# Replacements in a nanobody against a papain-family peptidase

The target is a Peptidase C1A papain C-terminal domain-containing protein from Clupeocephala.

Target sequence: MCLENGKCLYSVRGKAGYCSDFHILPGGDEGALQAAVASEGPVAVVLNAMLKSFHLSRGGLYNVPNCKAKFINHAVPVVGYGTDAGQDFWLVKNSWGTAWGEEGFIRIARNKNNLCGIASFAVYPTLLFIR

Starting nanobody, numbered sequentially along the chain: QLQLQESGPGLVKPSETLSLTCTVSGGSISSIGSVSGWIRQPPGKGLEWIGIIFSLEFTMYNPSLENRVTISVDTSKNQFSLKLSSVTAADTAVYYCARADFKKPRKKHRGQGTLVTVSS

In silico complex, binder last:
């Protein structure tokens, strides 16, 4: 079933064979997150936004090693990714207004050992088959 | 075990707002890392996702519906809701609510579905 809808075709994790209303990515897999953002657009994630440096962000690449993956506490969409001056990043839209971060967005270091837990719980809607 | 039950009118007039509620029992809607949402199946067609609300913090809507859809949460009643405005006959479908949690990501929950007919 999932094989007919593209994304589920590559799921080595898919046991029951259902593409339900939500596609949940492998936890901590930034490669899977990148592929999902490229093909599906915005992906819902939960990340660690507890650090003062995160709250006080006014721009620049966020690459704070103490932003531990274990303490995910804030849900945001990852809306893009890229590389700037050799530094991989996730583009995240936050809900704290346009004065925070880069016009309400933050670039978080990508491929830096699941920084802030950004790939720990990632979800996007998918086509369902009734079983 | 977690259970979901859709409720709301089965008949809606064209141009009006379709309004449904999903009541969650056997678990809290307030869980961090939860995703709740709505899907529908028009007669004789496949399922179409409508939208999700993630961790009670933000929503993502199907782009074909985004100008007409709102998903909201009432934590005091352990419920989440769908409003779809300006309906036409094309919005006739069986509507399902659904939920998943980050701690048990393979265990997805879906309601039994409720038929909503858009007709004069």
């Amino acid at each position: 079933m999932c094989l007919e809808n593209g994304k589920c075709l590559y799921s080595v994790r898919g046991k029951a064979g259902y593409c339900s209303d939500f596609h949940i990515l492998p936890g901590g897999d930034e490669g899977a997150l990148q592929a999902a953002v490229a093909s599906e657009g915005p992906v819902a994630v939960v990340l660690n936004a507890m650090l003062k440096s995160f709250h006080l962000s006014r721009g620049g690449l966020y690459n704070v090693p103490n932003c531990k993956a274990k303490f995910i506490n804030h849900a945001v969409p990852v809306v893009g990714y890229g590389t700037d001056a050799g530094q991989d990043f996730w583009l995240v839209k936050n809900s704290w207004g346009t004065a925070w971060g880069e016009e309400g967005f933050i670039r978080i270091a990508r491929n830096k050992n699941n920084l802030c837990g950004i790939a720990s719980f990632a979800v996007y809607p998918t086509l369902l088959f009734i079983r | 075990q977690l259970q979901l039950q859709e409720s709301g009118p089965g008949l809606v007039k064209p141009s009006e707002t379709l309004s449904l509620t999903c009541t969650v029992s056997g678990g809290s809607i307030s869980s961090i890392g939860s995703v709740s949402g709505w899907i529908r199946q028009p007669p004789g067609k496949g399922l179409e996702w409508i939208g999700i609300i993630f961790s009670l913090e933000f929503t993502m809507y199907n782009p074909s519906l985004e100008n007409r859809v709102t998903i909201s949460v009432d934590t005091s009643k352990n419920q989440f809701s769908l409003k779809l405005s300006s309906v036409t006959a094309a919005d006739t479908a069986v509507y399902y609510c659904a939920r998943a949690d980050f701690k048990k990501p393979r265990k997805k929950h879906r309601g039994q579905g409720t038929l909503v007919t858009v007709s004069s």

All structures and outcomes here are computed predictions, untested by experiment.

## F to Q at position 54

Replacing the binder's F with Q at position 54, in CDR2, lowers predicted affinity, so the start remains the parent sequence. F54 lies against target A44, V45, V46, A75, F121 and V123. With Q54, the model cannot place the binder reliably. A polar amide probably suits this hydrophobic patch poorly, since burial costs it hydrogen bonds to water.

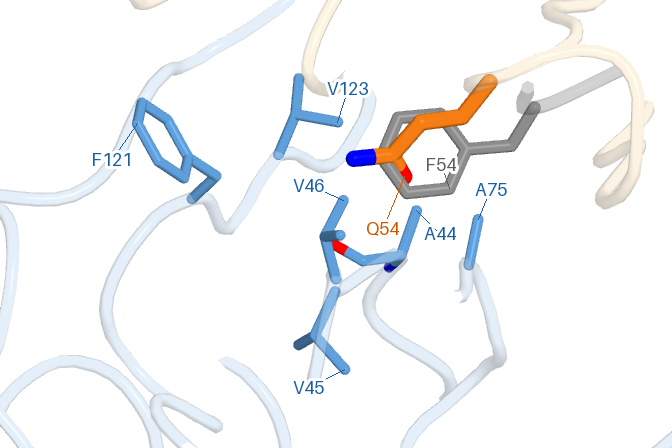
F to Q at position 54, with the old side chain gray, the new orange, and target A44, V45, V46, A75, F121 and V123 blue. These views use one predicted model apiece and draw its polar contacts as dashes; only those that persist from model to model count as bonds in the text.

## F to L at positions 54 and 58

The candidate with F to L at positions 54 and 58 is superior by the score and becomes the parent sequence. Binder L54 keeps its predecessor's partners except target F121, while L58, also in CDR2, still meets target A44, A75, V76 and P77. These surfaces seem to accept nonpolar side chains without needing rings, though neither replacement can be credited alone.

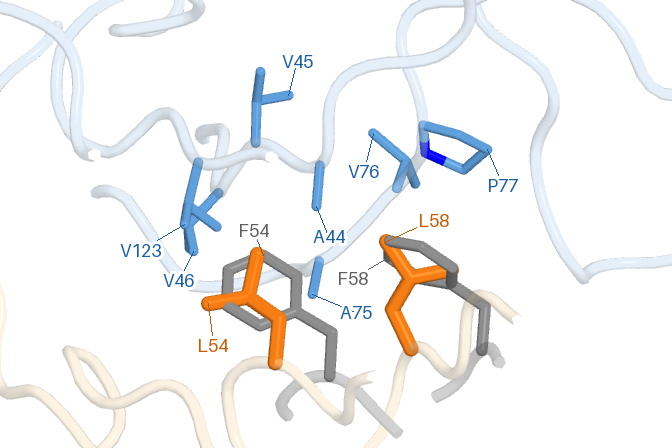
F to L at positions 54 and 58, beside target A44, V45, V46, A75, V76, P77 and V123.

## S to I at position 36, P to Y at position 105

Together, S to I at position 36 and P to Y at position 105 are predicted to be damaging and are dropped. In CDR1, S36 grazes target F22; in CDR3, P105 rests on target I24. Neither new residue holds a contact, and the binder shifts. Losing proline's backbone restraint may contribute.

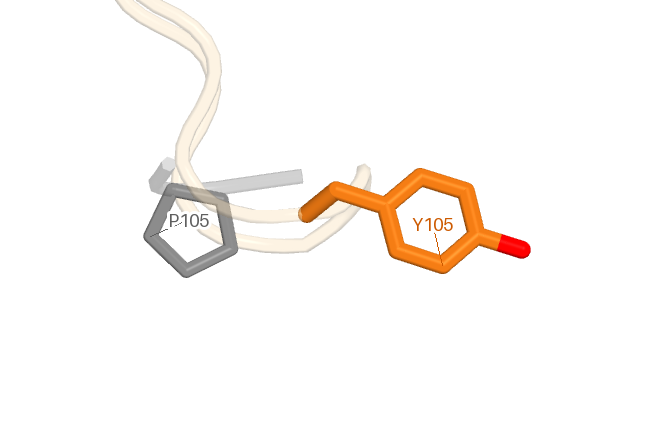
P to Y at position 105, with the old binder overlaid on the new pose and no target residue near enough to draw.

## E to D at position 57, K to R at position 108

E to D at position 57 with K to R at position 108 leaves predicted affinity about unchanged, and the parent sequence stays. The shorter binder D57 loses a hydrogen bond to target H74 and packing against H74 and A75. Whereas binder K108 only brushes target F22, R108 hydrogen-bonds to its backbone and forms a salt bridge with target D21. Gains and losses may cancel.

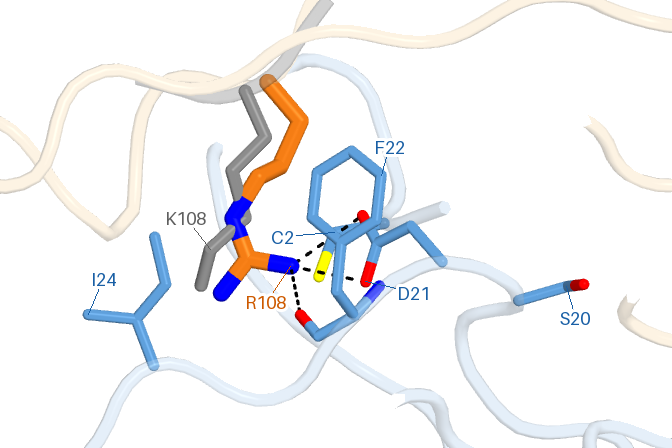
K to R at position 108, near target C2, S20, D21, F22 and I24.

## G to Y at position 33

With G to Y at position 33, the candidate is more likely to bind, by the model, and is carried forward. This CDR1 glycine scarcely reaches target F121, whereas tyrosine lies against it, plausibly covering exposed hydrophobic surface. Binder A100 also gains contact with target F22.

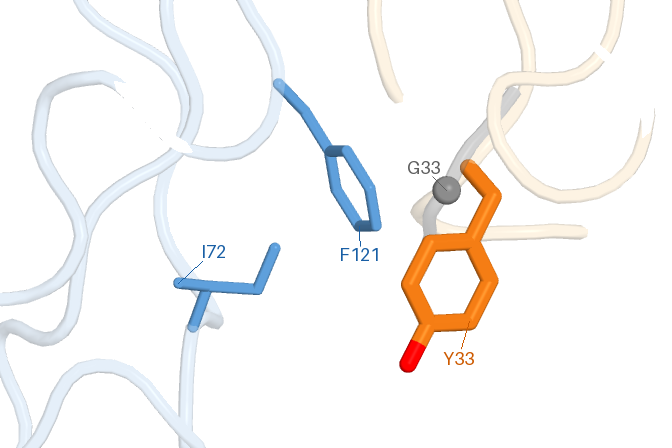
G to Y at position 33, beside target I72 and F121.

## Y to K at position 33, V to N at position 35

Predicted affinity is far lower with Y to K at position 33 and V to N at position 35, so neither is kept. Binder K33 still meets target F121, while binder N35 retains target V123 but loses F22. Both replacements put polar groups near nonpolar surface, a likely cost even where contact persists.

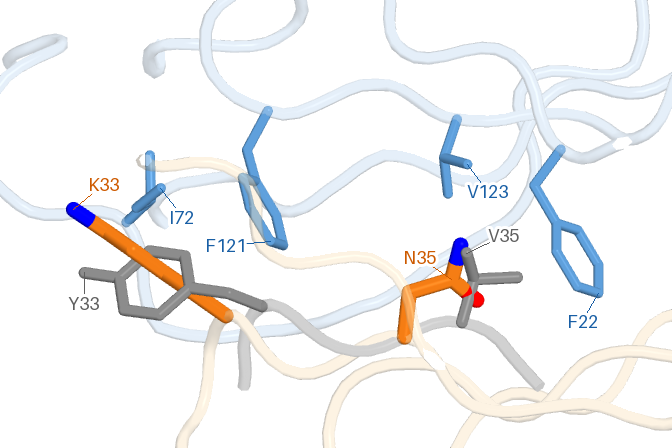
Y to K at position 33 and V to N at position 35, with target F22, I72, F121 and V123.

## L to N at position 58, F to K at position 102

Combining L to N at position 58 with F to K at position 102 is inferior by the score, and the parent sequence stands. Binder N58 hydrogen-bonds to the target A75 backbone but gives up A44 and P77. In CDR3, F102 contacts target I24, F121, A122 and V123, of which K102 keeps only F121. The hydrogen bond apparently cannot repay the lost packing.

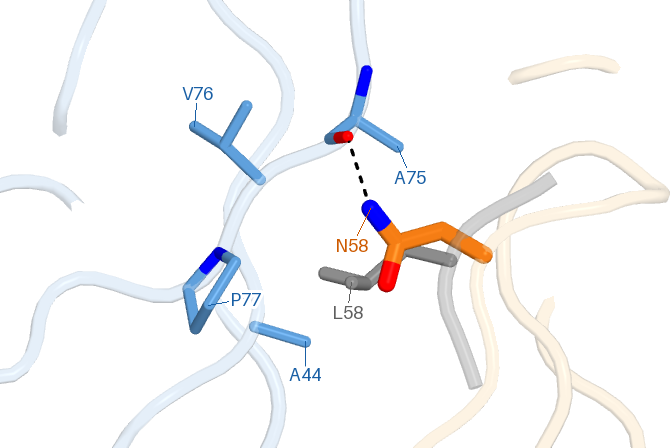
L to N at position 58, with target A44, A75, V76 and P77.

## Y to G at position 33, L to N at position 58

Y to G at position 33 plus L to N at position 58 is predicted to be severely damaging and is set aside. Binder G33 loses target F121, and N58 retains only target P77. The binder moves, and its L54 leaves target V45 and V46. Weakening CDR1 and CDR2 together may unsettle neighbouring contacts.

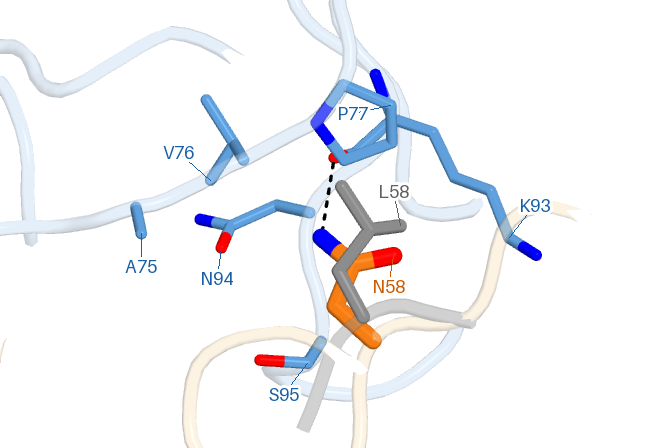
L to N at position 58, with the old binder overlaid on the new pose near target A75, V76, P77, K93, N94 and S95.

## G to I at position 37, A to F at position 98

G to I at position 37 and A to F at position 98 make binding less likely, by the model, and are not retained. Binder I37 packs against target F22, which G37 only skims, but binder I52 loses that ring. So does position 98, which keeps only target D21. The added bulk may crowd this site.

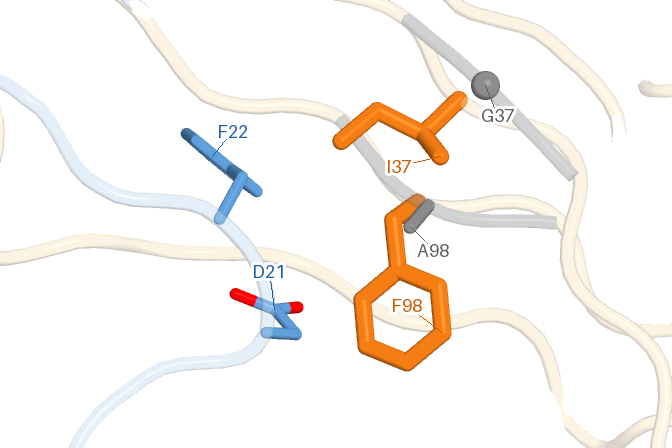
G to I at position 37 and A to F at position 98, beside target D21 and F22.

## A to G at position 100, F to G at position 102

A to G at position 100 and F to G at position 102 give higher predicted affinity, and both enter the parent sequence. Packing fades to marginal contact, with target F22 for binder G100 and with target I24 and F121 for binder G102. The binder resettles: its V35 trades target V123 for I24 and F121, and its L54 trades target A75 for F121. These contacts do not clearly explain the gain; a more flexible CDR3 may permit a better fit.

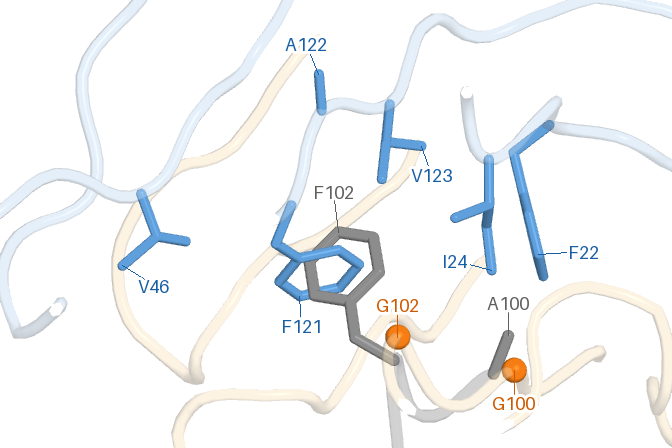
A to G at position 100 and F to G at position 102, with target F22, I24, V46, F121, A122 and V123.

## S to N at position 55, G to F at position 102

The candidate carrying S to N at position 55 and G to F at position 102 is inferior by the score and is discarded. Binder N55 exchanges serine's faint contacts for a hydrogen bond to the target N73 backbone. Binder F102 recovers its former partners, but the pose changes and binder V35 and L54 lose target F121. The ring may compete with them for that surface.

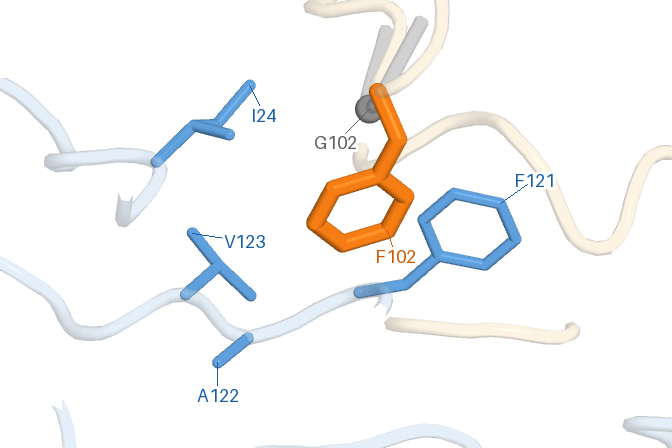
G to F at position 102, beside target I24, F121, A122 and V123.

## S to W at position 36, S to N at position 55, K to N at position 108

S to W at position 36, S to N at position 55 and K to N at position 108 are jointly predicted to be advantageous, and all are kept. Binder W36 brushes target F22, where S36 has no stable contact, and binder N55 again bonds to the target N73 backbone. Binder N108 hydrogen-bonds to the backbone of target D21 instead of F22, giving up lysine's packing.

As the pose adjusts, binder V35, L54 and A98 regain target V123, A75 and F22, respectively. This reseating may help, but no single replacement can claim the gain.

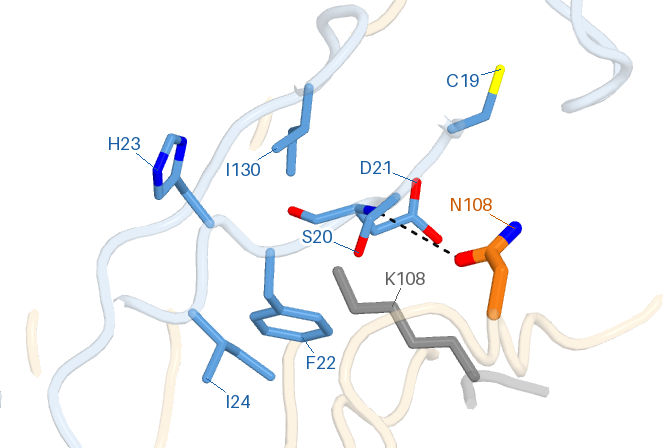
K to N at position 108, near target residues including S20, D21, F22 and I24.

## E to K at position 57, M to L at position 60

With E to K at position 57 and M to L at position 60, binding is far less likely, by the model, and the parent sequence holds. Binder K57 loses glutamate's hydrogen bonds and packing with target H74 and A75. Binder L60 keeps target P42 but loses A44, and the pose moves. Charge reversal, leucine's shorter reach or both could be responsible.

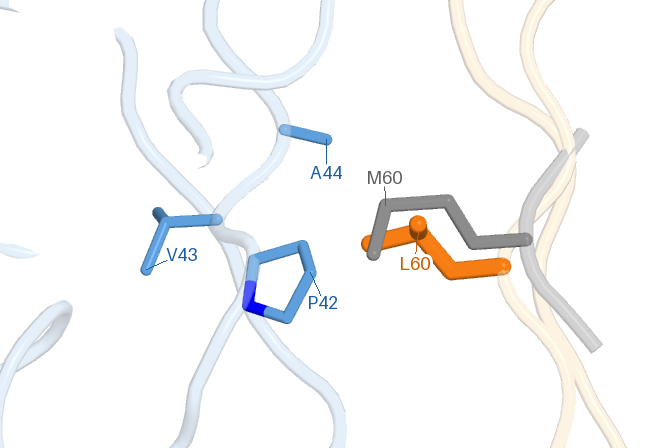
M to L at position 60, with target P42, V43 and A44.

## E to Y at position 57

E to Y at position 57 is predicted to be tolerated, with little change, so the parent sequence keeps E57. Tyrosine reproduces the packing and the hydrogen bonds to target H74 and the A75 backbone. Reach and hydrogen bonding therefore seem more relevant than negative charge.

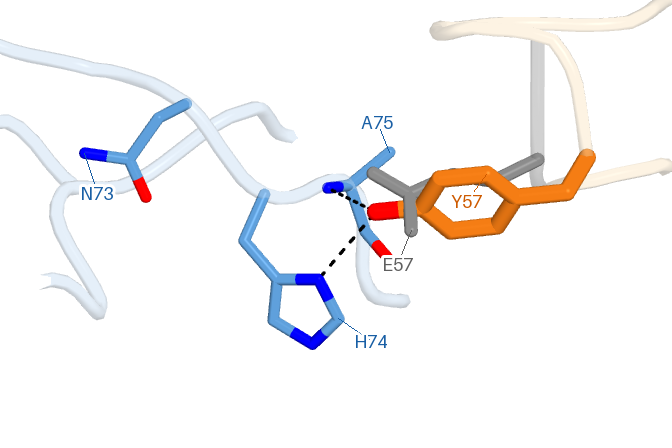
E to Y at position 57, beside target N73, H74 and A75.

## N to V at position 55

Predicted affinity is lower with N to V at position 55, so N55 stays. Valine contacts target V46 and A75, but its side chain cannot hydrogen-bond to target N73, and binder L54 loses target V45. Here the polar contact appears worth more than added packing.

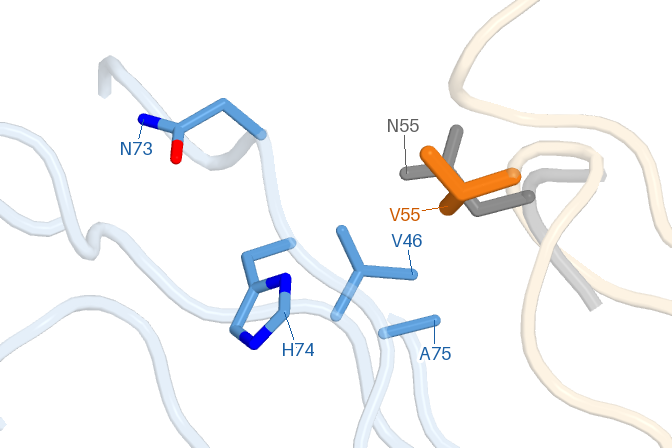
N to V at position 55, with target V46, N73, H74 and A75.

## What this target wants from a binder

The best candidate, far superior to the start by the score, carries the replacements that give Y33, W36, L54, N55, L58, G100, G102 and N108.

Its sequence: QLQLQESGPGLVKPSETLSLTCTVSGGSISSIYSVWGWIRQPPGKGLEWIGIILNLELTMYNPSLENRVTISVDTSKNQFSLKLSSVTAADTAVYYCARGDGKKPRKNHRGQGTLVTVSS

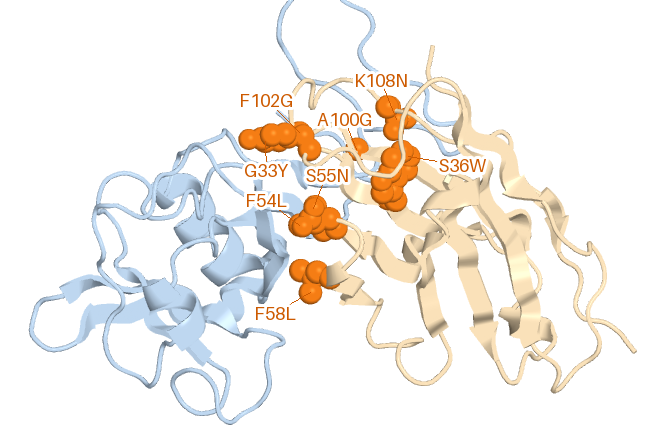
The final complex, with the target pale blue, the binder pale orange and side chains that differ from the start as orange spheres.

The predictions favor a hydrophobic core built on CDR2, with leucine at position 54 against target A44 to V46, A75, F121 and V123, and leucine at position 58 against target A44 and A75 to P77. In CDR1, they favor aromatic Y33 over target I72 and F121, and nonpolar V35 by target F22 and V123.

Around this core, they favor hydrogen bonds from binder N55 to target N73 and from E or Y at position 57 to target H74 and A75, with binder M60 left in place. Binder W36, N108 and the CDR3 glycines are supported only in combination.

The predictions argue against glutamine at position 54 and valine at 55. Less specifically, since these were tested in pairs, they disfavor asparagine at 35 or 58, lysine at 33 or 57, added bulk at 37 and 98, and replacing binder P105.